The surface this binder covers on L-rhamnose mutarotase from Eubacteriales spans a charged helical stretch, the strand and loop that follow it, and a neighboring hollow lined with aromatic side chains. The binder, an 88-residue minibinder, lays its second helix across this surface and reaches into the hollow with its C-terminal tail. Nothing here is measured at the bench: every structure and every effect on binding is a model's prediction.

Target sequence: MEKRVWTGKILPGKLEEYIRTHQQIWPEMTEALNTQGIHNYTIWNNNDTVIGYYECESLQYADKVKQESEICKRWAELMGGIMVLDAEPETNEIKSYQQIFGHK

Starting binder: GRSLEELEAEARAILSKLDPDDARLLRQKAERAILRTRIFGGDTGEVREEAREYLGKVLSPDTIDRFIRAQSELAELRGDKSFFLFPV

A model of the two together, with the target as the first chain:
């Protein structure tokens, strides 16, 4: 079981659109999440901050399926007008977080 | 055309003038533009207008357009399709 935490910021004036797109998520996007093997996905918001968490068998496999998915590319294009993802400054890779605690 | 090194140097020079939040925003607008044009065959006008709306205080329209073009050319030379930026 592998896990990912990601963070980002919603662009000014886009909070309602961000929430609506997730509450009315495309059925094809739900299928794409399942194909990636993603489980227990939650997204949390306060002000302009968003935090996402999900689990999967393999992050590498999930990321590869996402990169090859036409639906995921359409979602990425949509999100690019609504939010900014936290990324490492030099490489522009998604900012990663280490798990330091867990309780079942 | 321009070499990979020339394109990287131009992009880095533009980004170096920005604080980290603005640099991240500009990079991600370029990613959106790449998705629209190179993958879906669409127009980038809306993305360029968005970039100017959010970054126009710190960058000229010409500089924004040069960055977006440089990133599109880099993507073509590298053959990558950067789609890791926007999880669900």
């Amino acid at each position: 079981m592998e896990k990912r935490v990601w963070t980002g910021k919603i662009l000014p004036g886009k909070l309602e659109e961000y929430i609506r797109t997730h509450q009315q998520i495309w059925p094809e996007m739900t299928e794409a999440l399942n194909t990636q093997g993603i489980h227990n996905y939650t997204i949390w918001n306060n002000n302009d901050t968003v935090i996402g968490y999900y689990e999967c068998e393999s992050l590498q496999y999930a990321d590869k399926v996402k990169q090859e998915s036409e639906i995921c590319k359409r979602w990425a294009e949509l999100m690019g007008g609504i939010m900014v993802l936290d990324a490492e400054p030099e490489t522009n890779e998604i900012k990663s977080y280490q798990q330091i605690f867990g309780h079942k | 055309g321009r070499s990979l090194e020339e394109l990287e140097a131009e992009a880095r020079a533009i980004l170096s003038k920005l604080d980290p939040d603005d640099a991240r925003l500009l990079r991600q607008k370029a990613e959106r533009a790449i998705l629209r044009t190179r993958i879906f065959g669409g127009d980038t006008g809306e993305v360029r207008e968005e970039a100017r709306e959010y970054l126009g205080k710190v960058l000229s329209p010409d500089t924004i357009d040069r960055f977006i073009r440089a990133q599109s050319e880099l993507a073509e030379l590298r053959g990558d399709k950067s789609f890791f930026l926007f999880p669900v």

Every change is made in the binder, on the best design so far, called the current lead.

The first trial is Tyr54Arg, in the third helix, where the tyrosine rests against the target's Leu11 and Pro12. Of the two, the starting design is by far the better predicted binder. The variant has no reliable pose, so its contacts cannot be read. Probably this nonpolar patch suits an aromatic ring better than a flexible, charged chain.

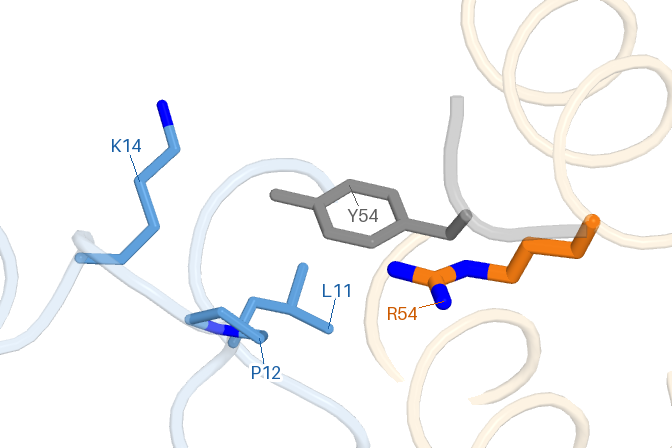
Tyr54Arg laid onto the starting pose near the target's Leu11, Pro12 and Lys14, with the old side chain gray, the new one orange and target residues blue. Throughout, dashed lines are the polar contacts of just the one model drawn; the description keeps to bonds found in a majority of the models.

Trial 2 combines Arg24Trp, Phe84Leu and Phe86Asp. Arg24, in the second helix, touches the target's Val84 and forms a salt bridge with its Asp86. In the tail, Phe84 grazes the target's Leu85 and Ile94, while Phe86 lies against its Ala76, Met79, Gly80 and Met83. Predicted recognition is far poorer than in the current lead, with no dependable pose. Placing a carboxylate among methionines is a plausible cost, though no change is isolated.

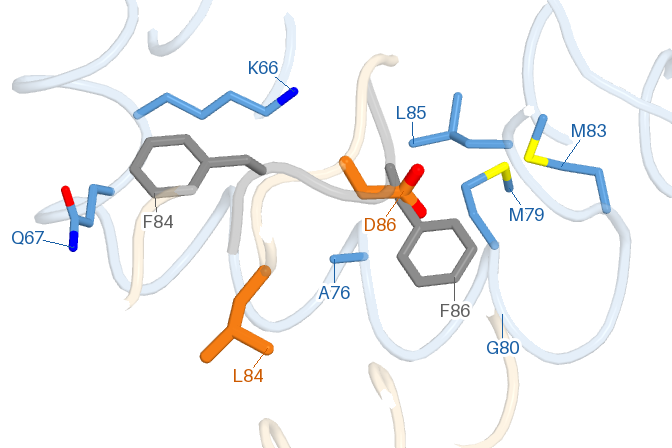
Phe86Asp and Phe84Leu, with target residues including Ala76, Met79, Met83 and Leu85.

Trial 3 is Glu31Tyr, at a second-helix position with no lasting target contact. My reading of the prediction is that it weakens binding. The tyrosine finds no steady partner either. Elsewhere, the binder's Phe40 gains the target's Glu77 and its Val88 loses the target's Met29, shifts that do not clearly explain the result.

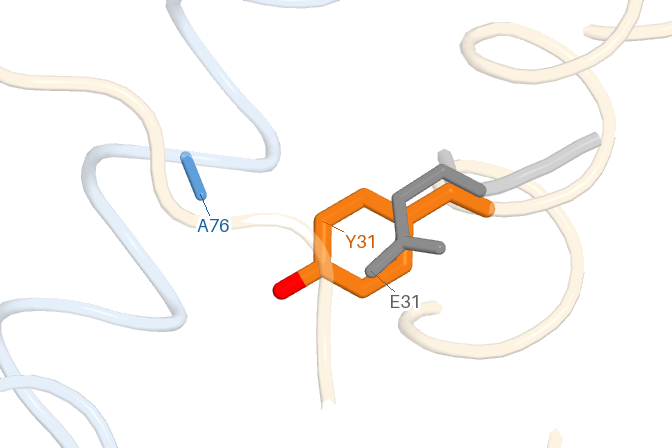
Glu31Tyr beside the target's Ala76.

Trial 4 brings Leu35Gln, Arg36Asn, Phe84Lys and Leu85Trp. On the second helix, Leu35 touches the target's Ala76 and Glu77, and Arg36 pairs with that glutamate. The two tail residues only brush the target around its own Leu85. The computed verdict is a large loss, and the model cannot place the variant with confidence. Giving up both a nonpolar contact and a salt bridge at Glu77 may contribute, but the tail changes could matter too.

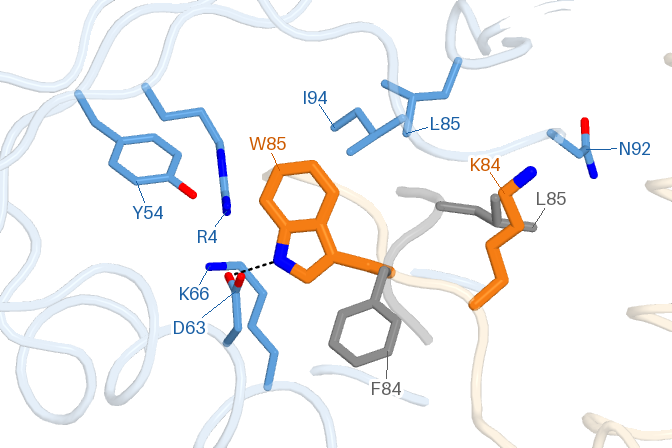
Leu85Trp and Phe84Lys, with target residues including Lys66, Leu85, Asn92 and Ile94.

Trial 5 makes Ile39Val in the second helix and Phe83Pro and Leu85Asn in the tail. The old residues only skim the target's Lys73, Gln67 and Leu85, respectively. With these changes the binder ends up binding better in the model, and the variant becomes the current lead. Val39 and Pro83 remain marginal, but Asn85 hydrogen-bonds through backbone to the target's Lys66 and touches its Ile94. The binder's Arg12 and Leu15 also reach the target's Glu90, and its Ala23 meets the target's Pro89. Together the changes may seat the binder over a broader area.

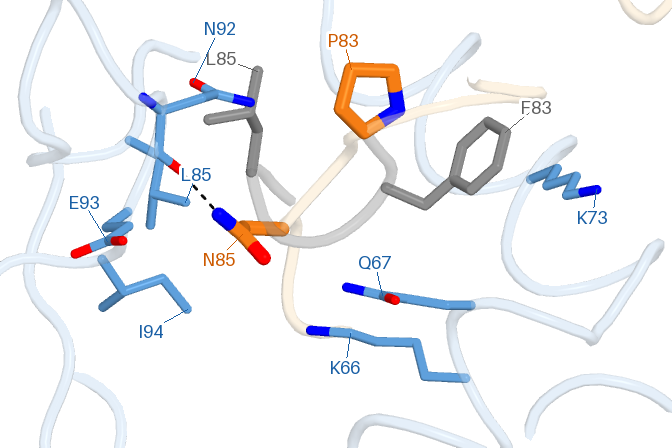
Leu85Asn and Phe83Pro, with target residues including Lys66, Gln67, Asn92 and Ile94.

Trial 6 tries Arg24Met, Ser82Trp and Pro87Ser. Arg24 lies against the target's Asp86, and Ser82 grazes its Lys73. Pro87 sits in the hollow against the target's Trp6 and Leu85, with a backbone hydrogen bond to its Trp75. As I see the prediction, this is a loss for binding. Met24 touches the target's Asp86 and Ala87, while Trp82 hardly engages. Ser87 keeps the hydrogen bond and Trp6 but loses Leu85, perhaps being too small and polar. The first helix also lets go of the target's Glu90.

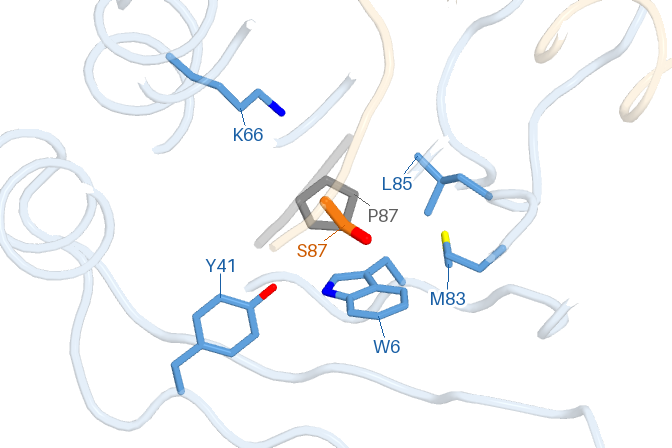
Pro87Ser, with target residues including Trp6, Tyr41 and Leu85.

Trial 7 is Leu74Ile, in the fourth helix, with no steady target contact. Of the two, the variant is the better predicted binder, and it is carried forward. Ile74 also stays clear of the target, but the binder's Arg24 now reaches the target's Ala87 and Pro89. Any effect is presumably indirect, perhaps through how the binder's helices fit together.

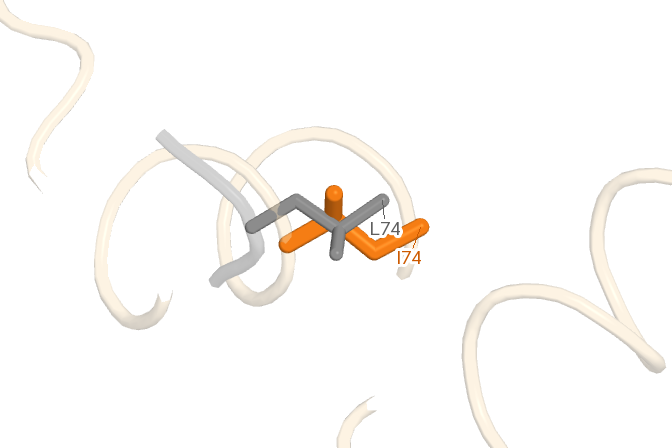
Leu74Ile, with no target residue close enough to draw.

Trial 8 is Phe86Ile, replacing a ring that touches the target's Ala76, Met79, Gly80, Met83 and Leu85. Predicted recognition about equals that of the current lead, which stays in place. Ile86 retains Ala76 and both methionines, suggesting that this site needs nonpolar bulk but not necessarily a ring.

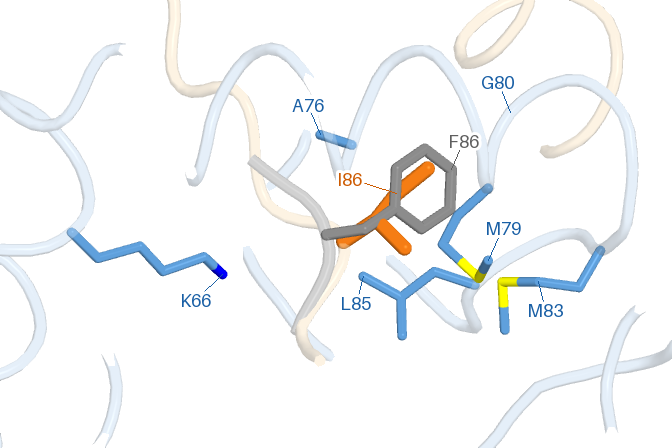
Phe86Ile, with target residues including Ala76, Met79 and Met83.

Trial 9 is Arg24Leu. The arginine touches the target's Asp86, Ala87 and Pro89, forming a salt bridge with the aspartate. Going by the model, I expect this change to weaken binding. Leu24 keeps those neighbors and adds the target's Val84, but cannot form the salt bridge. In this setting, the charge pair seems worth more than the extra nonpolar contact.

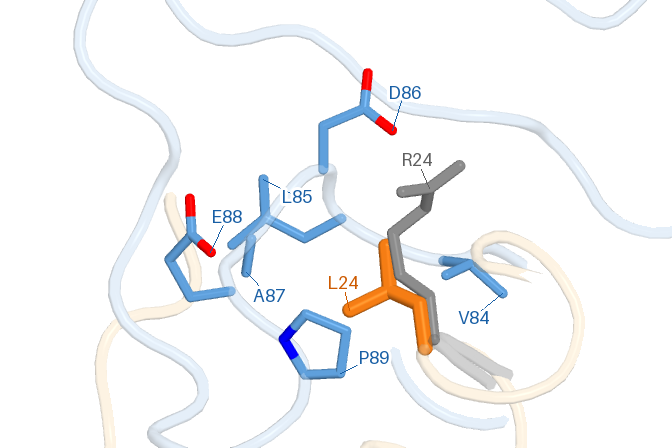
Arg24Leu, with target residues including Val84, Asp86, Ala87 and Pro89.

Trial 10 is Ser72Val, at a fourth-helix position that does not steadily touch the target. The computed verdict is a loss. Val72 makes no contact either, yet the binder's Arg12, Leu15 and Arg24 lose contacts with the target's Pro89 and Glu90. The cause is unclear, though a small shift of the helices is possible.

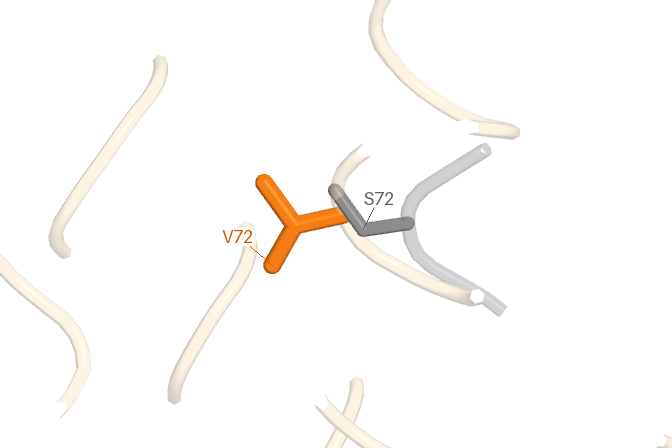
Ser72Val, with no target residue near enough to show.

Trial 11 combines Arg24Leu, Gly42Glu, Phe86Ile and Pro87Met. Arg24 and Phe86 hold the contacts just described, Gly42 sits in a loop without a target partner, and Pro87 touches the target's Trp6 and Leu85. The binder ends up with better predicted binding, and all four changes enter the current lead. Glu42 forms a salt bridge with the target's Arg74. Met87 keeps the proline's neighbors and extends to the target's Arg4, Tyr54 and Ile94, while Ile86 shifts toward its Lys66, Cys72 and Lys73. Leu24 again gives up the salt bridge. Since Arg24Leu alone was unfavorable and Phe86Ile neutral, the new charge pair and the better-filled hollow are the likelier sources of the gain, though neither is tested alone.

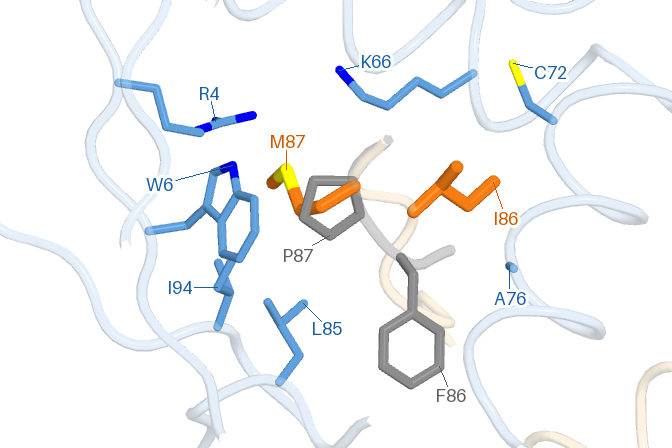
Pro87Met and Phe86Ile, with target residues including Arg4, Trp6, Lys66, Cys72 and Ile94.

Trial 12 is Ala70Leu, in the fourth helix and without a lasting target contact. The way I read the model, it is a gain for binding, and it is kept. Leu70 does not engage the target, and the only new contact joins the binder's Arg32 to the target's Gly81. That explains little, although a larger nonpolar side chain might steady the binder's fold.

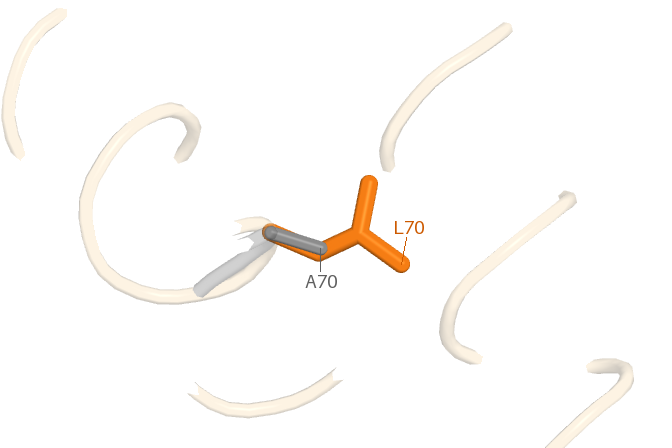
Ala70Leu, with no target residue within drawing range.

Trial 13 makes Glu31Tyr, Leu59Ala and Met87Pro. Glu31 grazes the target's Asn92, Leu59 lies in a loop with no target contact, and Met87 touches the target's Arg4, Trp6, Leu85 and Ile94. Of the two designs, the current lead is much the better predicted binder. Tyr31 settles against Asn92, and Ala59 has no partner. Pro87 hydrogen-bonds through backbone to the target's Trp75 but misses Arg4 and Ile94, and the first helix loses the target's Glu90. The shorter reach may hurt, but Glu31Tyr was already unfavorable alone.

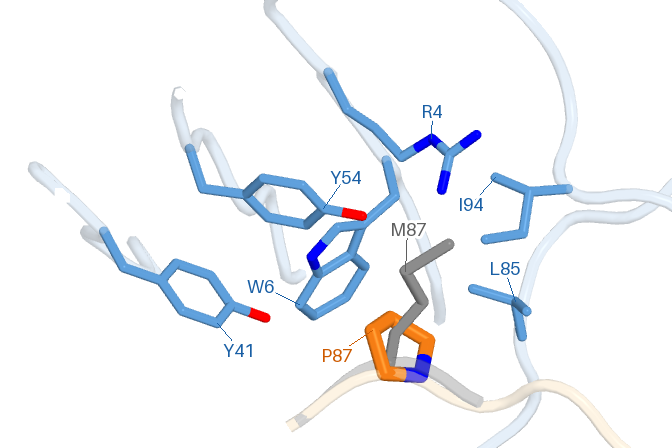
Met87Pro, with target residues including Arg4, Trp6, Leu85 and Ile94.

Trial 14 is Thr63Asp, another fourth-helix position with no steady target contact. Modelled recognition is poorer than in the current lead. Asp63 has no target partner, but the binder's Arg12 and Leu15 leave the target's Glu90, breaking a salt bridge. That may account for the loss, though how the aspartate causes it is not evident.

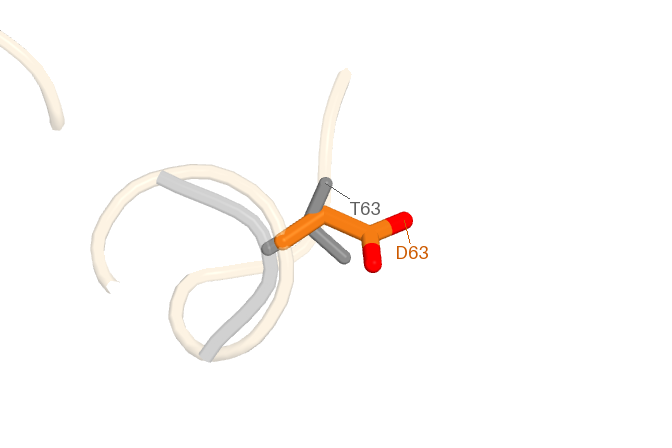
Thr63Asp, with no target residue close enough to appear.

Trial 15 joins Leu15Ala, Ile74Val and Met87Pro. Leu15, in the first helix, rests against the target's Glu90, Ile74 lies off the interface, and Met87 occupies the hollow. From the prediction, I expect much weaker binding. Ala15 no longer reaches the target, Val74 remains apart from it, and Pro87 again misses its Arg4. The binder's Arg12, Ala23 and Leu24 also lose hold of the target's Pro89 and Glu90. Shrinking all three side chains may loosen both the loop contact and the tail.

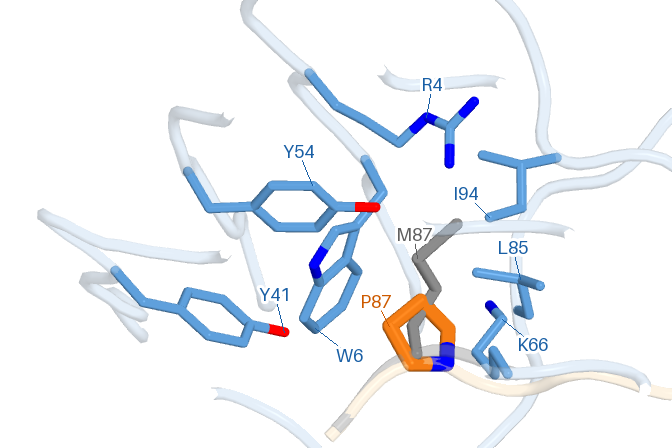
Met87Pro, with target residues including Arg4, Trp6, Tyr54 and Ile94.

Trial 16 tries Arg32Leu, Phe84Gly and Met87Val. Arg32 forms a salt bridge and a backbone hydrogen bond with the target's Glu77 and touches its Gly80 and Gly81. Phe84 lies against the target's Lys73 and bonds through backbone to its Gln67, and Met87 spans the hollow from Arg4 to Ile94. The computed verdict is a loss. Leu32 stays near Glu77 without either polar bond, Gly84 keeps only its backbone bond, and Val87 reaches just Trp6 and Leu85. The binder's Glu42 also ends up close to the like-charged Glu77. Any of these could contribute.

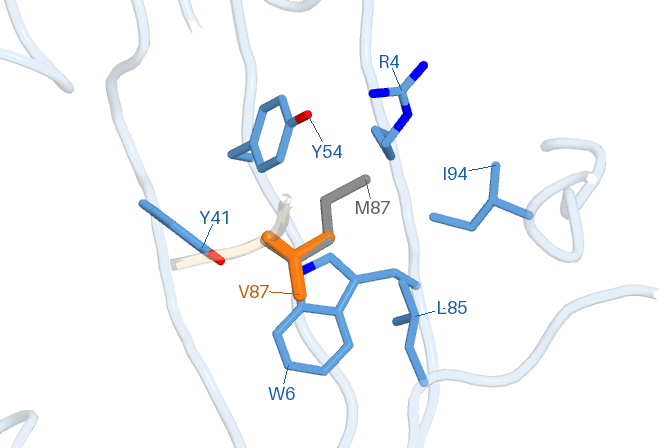
Met87Val, with target residues including Arg4, Trp6, Leu85 and Ile94.

Trial 17 combines Arg27Gly, Gln28Gly, Asn85Lys and Met87Phe. On the second helix, Arg27 and Gln28 hydrogen-bond to the backbone of the target's Pro89 and Leu85, respectively, and both contact its Asn92. Asn85 bonds to the backbone of Asn92, and Met87 fills the hollow. The binder ends up binding far worse in the model. Lys85 still bonds to Asn92, and Phe87 keeps the methionine's contacts while adding the target's Tyr54 and Lys66. Neither glycine touches the target, however, and other contacts with its Pro89 and Glu90 fall away. Adjacent glycines also tend to destabilize a helix, so I suspect them more than the phenylalanine.

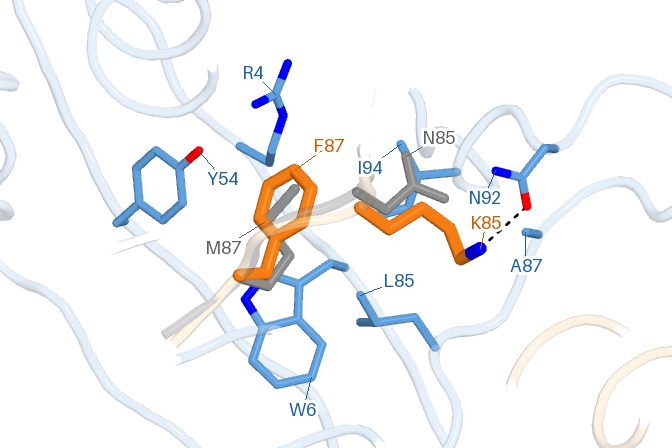
Met87Phe and Asn85Lys, with target residues including Arg4, Trp6, Tyr54 and Asn92.

The best design overall comes from trial 12. It carries Arg24Leu, Ile39Val, Gly42Glu, Ala70Leu, Leu74Ile, Phe83Pro, Leu85Asn, Phe86Ile and Pro87Met, and is predicted to bind far better than the start, with a confidently modelled interface.

Final binder: GRSLEELEAEARAILSKLDPDDALLLRQKAERAILRTRVFGEDTGEVREEAREYLGKVLSPDTIDRFIRLQSEIAELRGDKSPFNIMV

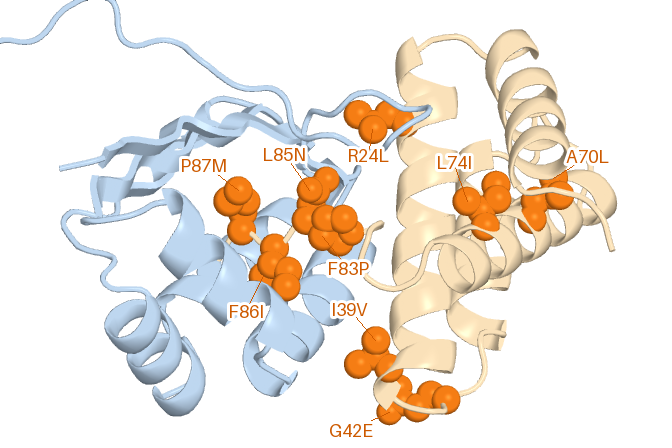
The whole final complex, with the target pale blue, the binder pale orange and side chains that differ from the start as orange spheres.

The predictions favor a binder that meets the target's helical stretch with complementary charges: arginines at binder positions 32 and 36 for Glu77, and a glutamate at 42 for Arg74, with nonpolar Leu35 and Phe40 alongside. Along the target's strand and loop, they favor hydrogen bonds from the binder's Arg27, Gln28 and Asn85, with its Arg12 and Leu15 holding the target's Glu90. Binder position 24 prefers arginine to leucine when tested alone, even though the best design carries leucine.

In the tail, they favor a bulky nonpolar residue at 86 and a long one such as methionine at 87, though the evidence for 87 comes only from combined changes. The binder's Val88, never varied, nestles against the target's Met29, Leu33, Tyr41 and Trp75. Away from the tail, the binder's Tyr54 covers the target's Leu11 and Pro12.

The predictions argue against arginine at binder position 54 and tyrosine at 31 and, less directly, against a charge at 86, short side chains at 87 and glycines in the contact helix. The fourth helix also deserves care despite making no steady target contact: Leu70 and Ile74 are favored there, while Asp63 and Val72 are not.